# A minibinder against HPr: the interface, side chain by side chain

The target is the phosphocarrier protein HPr from Planctomycetota, a member of a family known for relaying phosphoryl groups in bacterial phosphotransferase systems.

Target sequence: MSAAIQHCVVVVKNPEGLHMRPADKLVRTAASFQCQIELERAGQVADCRSILSLLTLAATQGSELILRAQGPDADQAVQAISHLFESQFDEPSAAPG

Starting binder, 63 residues: SLPNLSKKEFEKTKARVPKSVAREFKMMRKAHIESGDEKQLRLLEAIFEWYVKDYYLYLKDQQ

The site is mostly helical. On the target, Met20, Ile51, Leu52 and Leu55 form a hydrophobic patch, with the more polar His19, Arg21, Gln44, Ser50, Ser53 and Thr56 around it. The binder meets this surface with its second and third helices.

All structures and binding outcomes here are computational estimates, and none has been measured. A script picks the changes, and each candidate is built on and compared with the baseline, the best design up to that point.

## Around the hydrophobic patch

The first candidate is Y51E. Binder Tyr51, on helix 3, rests against target Met20 and Ile51. With this change, predicted binding suffers badly. The candidate cannot be placed reliably on the target, so its contacts are unknown. Probably the patch loses a broad aromatic cover and gains a charge that is costly to bury.

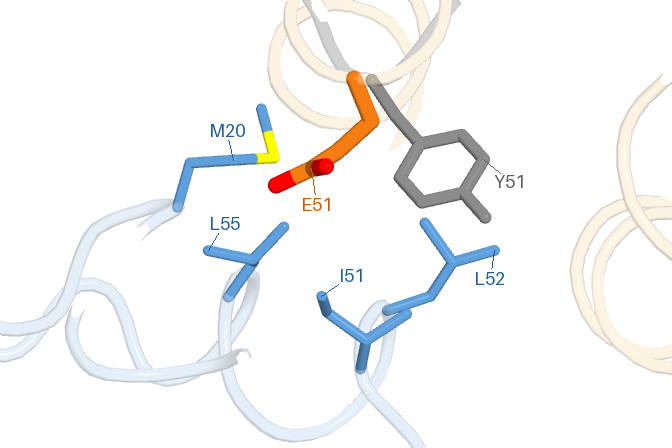
Y51E laid onto the earlier design's pose, with the old side chain in gray, the new one in orange, and target Met20, Ile51, Leu52 and Leu55 in blue. Dashes in these pictures mark polar contacts in a single prediction; the text follows the consensus of the predictions, so the two can differ.

Next, E24S and L44M come together. Binder Glu24, on helix 2, lies against target Ser50 and hydrogen-bonds to it, while binder Leu44, on helix 3, just grazes target Thr56. With the pair, the modelled complex seems much more loosely bound. No trustworthy arrangement emerges. Serine may be too short to keep the hydrogen bond, but its effect cannot be separated from the methionine's.

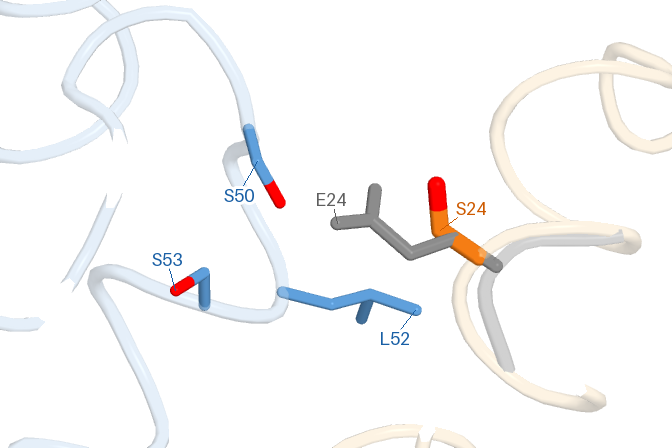
E24S overlaid on the earlier design's pose, beside target Ser50, Leu52 and Ser53.

L44T, also made on the starting design, changes only the leucine that grazes target Thr56. Predicted binding after L44T is far better than that of the baseline, and this candidate becomes the new baseline. The threonine has no consistent contact with the target. Elsewhere, binder Glu24 gains a hydrogen bond to the backbone of target Leu52, and binder Ile47 now leans on that same leucine. The benefit looks indirect: a smaller side chain may let the helices settle better around the patch.

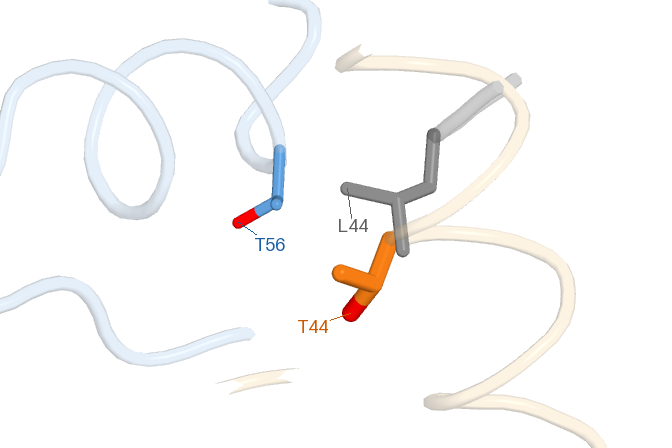
L44T shown with target Thr56.

## Along helix 3

D54N replaces a carboxylate with an amide where binder Asp54 lies against target Met20. In the computed complex, this variant binds far less favorably than the baseline. The asparagine still touches the methionine, but binder Glu24 loses its bond to the backbone of target Leu52. A negative charge may be useful near target Arg21, although the contacts do not show this or explain so large a loss.

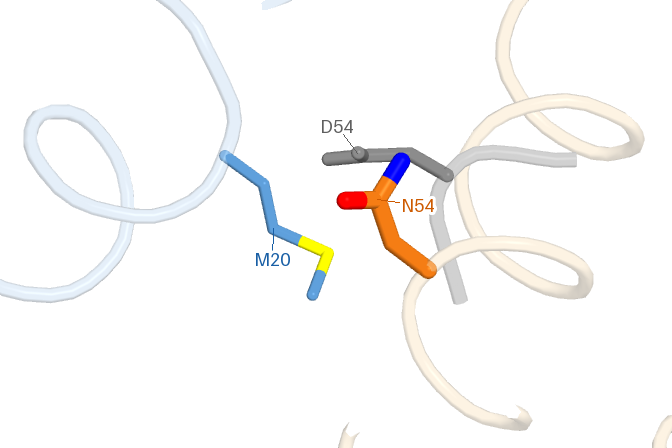
D54N beside target Met20.

L43K puts a charge at binder Leu43, which sits against target Thr56. The modelled interface after L43K is plausibly less stable, so leucine stays. Lysine keeps the contact with the threonine, which leaves the result unexplained by contacts alone. Partly shielding a charged side chain from water may be the cost.

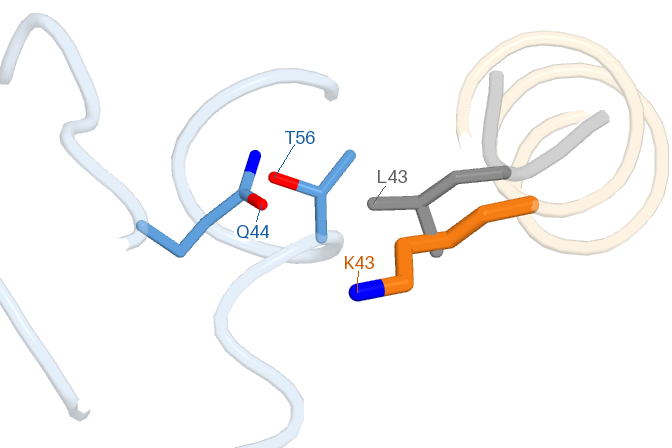
L43K with target Gln44 and Thr56.

## Helix 2 and its neighbors on helix 3

V21G removes the side chain of binder Val21, which in this baseline touches target Leu52. For binding to the target, the prediction is strongly unfavorable. The binder's position becomes uncertain. Glycine offers no side chain to cover the leucine and tends to loosen a helix, and either could matter.

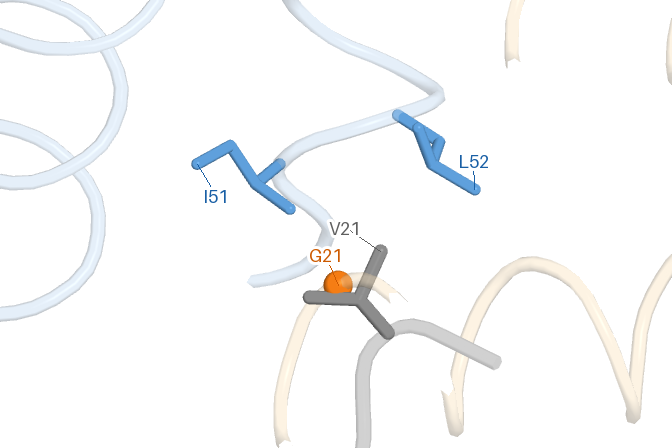
V21G near target Ile51 and Leu52.

The next candidate combines E24A and L43V. Binder Glu24 lies against target Ser50 and Leu52, hydrogen-bonding to that serine and to the backbone of target Ile51 and Leu52. Binder Leu43 meets target Thr56. Here, computed binding suffers severely, and no dependable binding mode remains. The glutamate appears to cap the start of a target helix, where exposed backbone amides welcome a carboxylate. Alanine cannot do that, though the valine may share the blame.

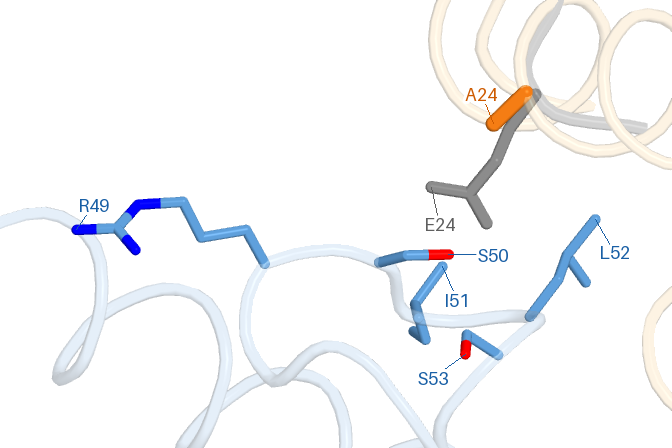
E24A placed on the earlier design's pose, with the target stretch from Arg49 to Ser53.

E24M and D54Y alter the same glutamate, with its hydrogen bonds around target Ser50, and the aspartate that touches target Met20. With both changes, the predicted complex seems far more loosely bound. Its geometry is too uncertain to read. Methionine has roughly glutamate's reach but cannot replace its hydrogen bonds, and tyrosine adds bulk while removing another negative charge. Either change could account for the loss.

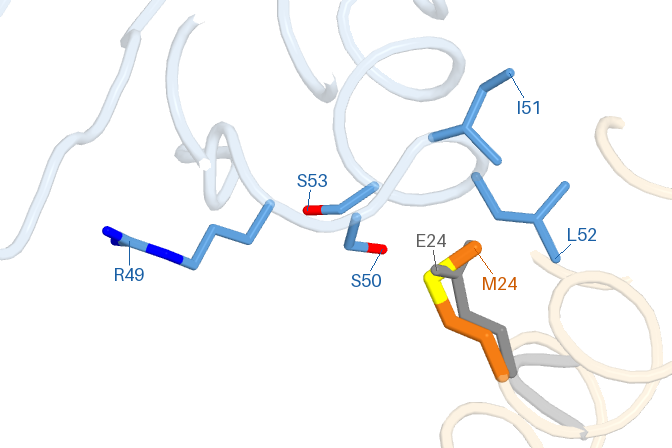
E24M superposed on the earlier design's pose, next to target Arg49 through Ser53.

Y51E is now made on the L44T baseline, where binder Tyr51 contacts target Met20, Ile51 and Leu52. Expected binding after the change is far worse than that of the baseline. As before, the binder has no clear placement. Getting this result in both backgrounds supports the idea that the patch needs a nonpolar cover here.

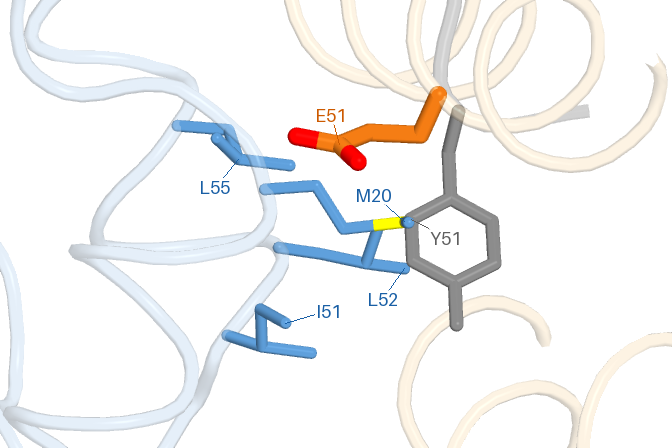
Y51E laid onto the earlier design's pose, among target Met20, Ile51, Leu52 and Leu55.

M28F introduces a ring at binder Met28, a helix 2 residue resting on target Leu52. In the model, this variant binds much less favorably than the baseline, and its contacts cannot be assigned with confidence. Hydrophobicity alone is apparently insufficient. Methionine can bend around the leucine, whereas a wide, rigid ring may not fit.

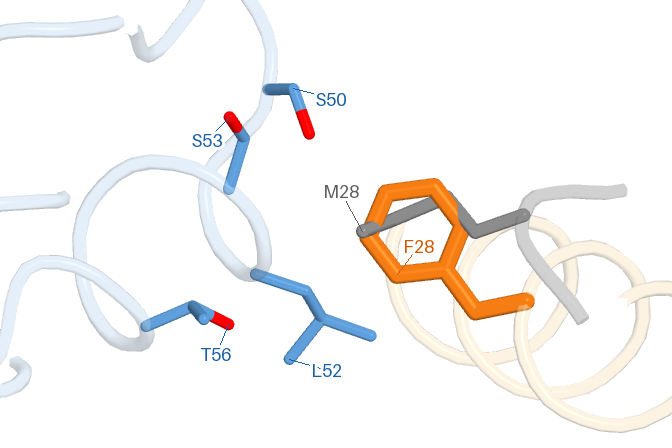
M28F with target Ser50, Leu52, Ser53 and Thr56.

## The rim of the site

W50N and D61E both lie on helix 3. Binder Trp50 lies against target His19 and Leu55, while binder Asp61 has no regular partner on the target. The predicted interface after these changes is plausibly more stable, and both join L44T in the baseline. The asparagine makes no lasting target contact, but the glutamate forms a salt bridge with target Arg21, and binder Asp54 gains a hydrogen bond to the backbone of target Met20. Glutamate's extra methylene may supply the reach, and removing the indole may let the helix shift. Neither change is tested alone, so the credit belongs to the pair.

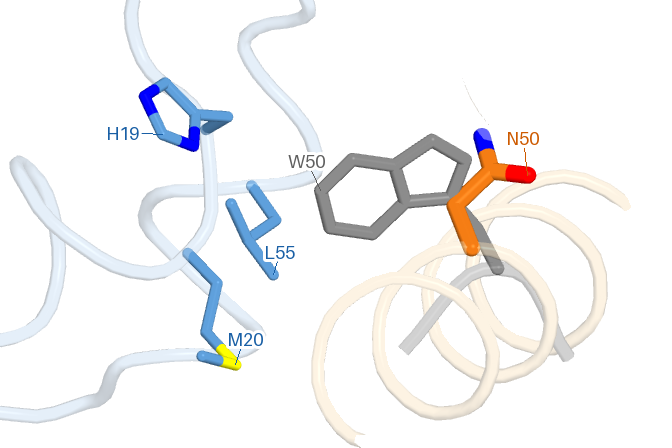
W50N beside target His19, Met20 and Leu55.

L43K is tried on this new baseline, where binder Leu43 still touches target Thr56. The computed effect on binding is unfavorable. The lysine keeps that contact and even adds hydrogen bonds to target Gln44 and the backbone of target Thr56. Such bonds compete with water, and presumably do not repay the cost of desolvating and ordering a long, charged side chain.

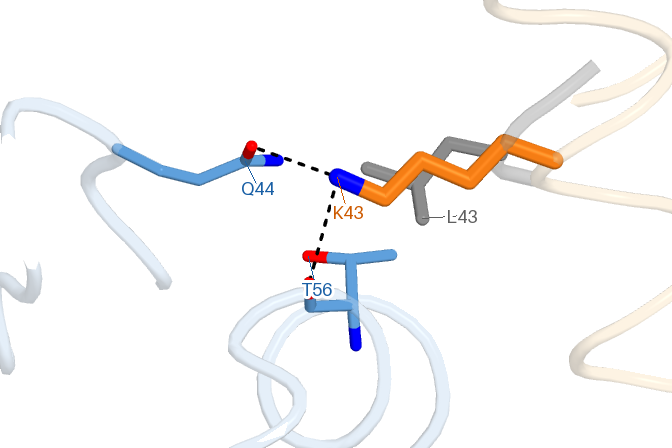
L43K alongside target Gln44 and Thr56.

F25D and Q40M change one residue on each contacting helix. Binder Phe25 presses on target Leu52, and binder Gln40 hydrogen-bonds to target Gln44. With this pair, predicted binding suffers heavily. Each new side chain only brushes the old partner, and binder Asp54 loses its bond to the backbone of target Met20. A charge now faces a leucine and a nonpolar group faces an amide, so both are likely mismatches, in unknown proportion.

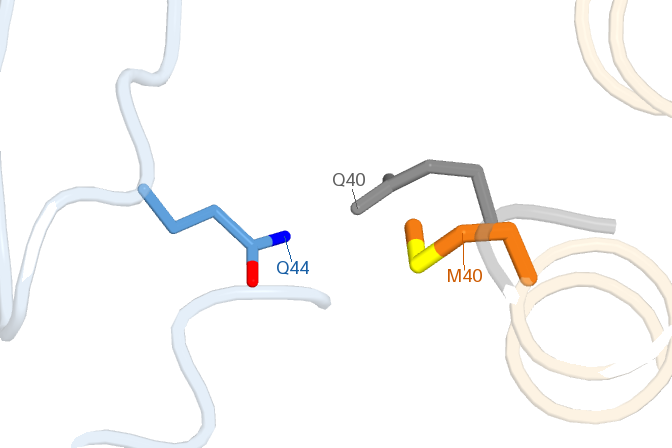
Q40M with target Gln44.

E45L changes binder Glu45, a helix 3 residue with no persistent target contact. With E45L, the modelled complex seems more loosely bound. The leucine does not engage the target either, yet several contacts disappear: binder Ile47 with target Leu52, binder Tyr51 with target Ile51, and the bond from binder Asp54 to the backbone of target Met20. The change may alter how helix 3 sits, by a route the contacts do not reveal.

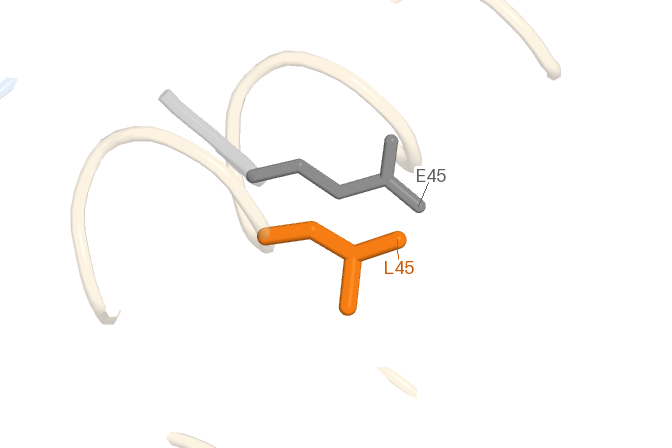
E45L, with no target residue near enough to be drawn.

## Beside target Leu52

V21Q places a longer, polar side chain at binder Val21, which now touches target Ile51 and Leu52. Predicted binding after V21Q is far worse than that of the baseline. No well-defined complex results. Taken with the glycine variant, this suggests that the position needs a compact hydrophobic side chain.

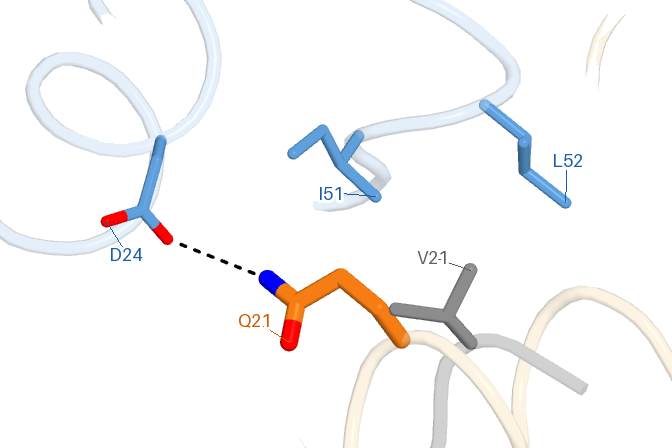
V21Q near target Asp24, Ile51 and Leu52.

I47A shortens binder Ile47, which contacts target Leu52, Leu55 and Thr56. In the computed complex, the variant binds more favorably than the baseline, and it is carried forward. Alanine still meets target Leu55 and Thr56 but no longer reaches target Leu52. Binder Glu24 also loses its bond to that leucine's backbone, and binder Tyr58 leaves target Met20. These losses do not explain a gain. Relief of crowding, or alanine's strong preference for helices, may outweigh them.

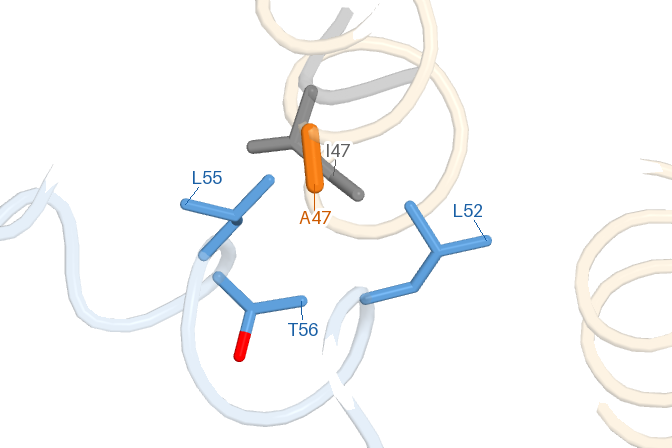
I47A with target Leu52, Leu55 and Thr56.

## The interface as a whole

The best design of the series carries L44T, I47A, W50N and D61E. It is predicted to bind far better than the starting design, and its interface is modelled with confidence.

Final sequence: SLPNLSKKEFEKTKARVPKSVAREFKMMRKAHIESGDEKQLRLTEAAFENYVKDYYLYLKEQQ

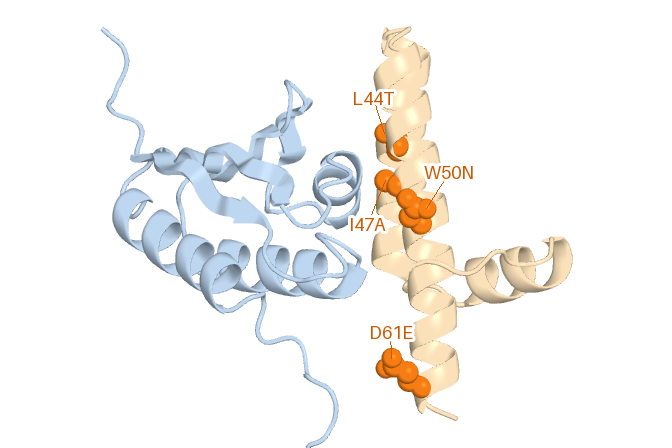
The whole final complex, with the target in pale blue, the binder in pale orange, and side chains that differ from the start as orange spheres.

The predictions favor a close hydrophobic fit around target Leu52, provided by binder Val21, Phe25, Met28 and Phe48, although the last is never varied. On the binder, that means a compact nonpolar side chain at 21, a flexible one at 28 and probably an aromatic one at 25. Binder Tyr51 supplies the ring covering target Met20, Ile51 and Leu55, and binder Tyr55 also touches that methionine. Smaller residues are favored at binder positions 44 and 47, and leucine is preferred to lysine at 43.

Around this core, the predictions favor matched polar partners: binder Glu24 with target Ser50, binder Gln40 with target Gln44, binder Asp54 with the backbone of target Met20, and binder Glu61 with target Arg21, in the company of binder Asn50. Of these, only the aspartate is tested alone. The predictions disfavor charged or polar groups against the hydrophobic patch and, on the binder, glycine at 21, phenylalanine at 28, and loss of the acids at 45, 54 and probably 24. Extra contacts do not by themselves mean better predicted binding, and even a residue that hardly meets the target may affect how well the helices fit.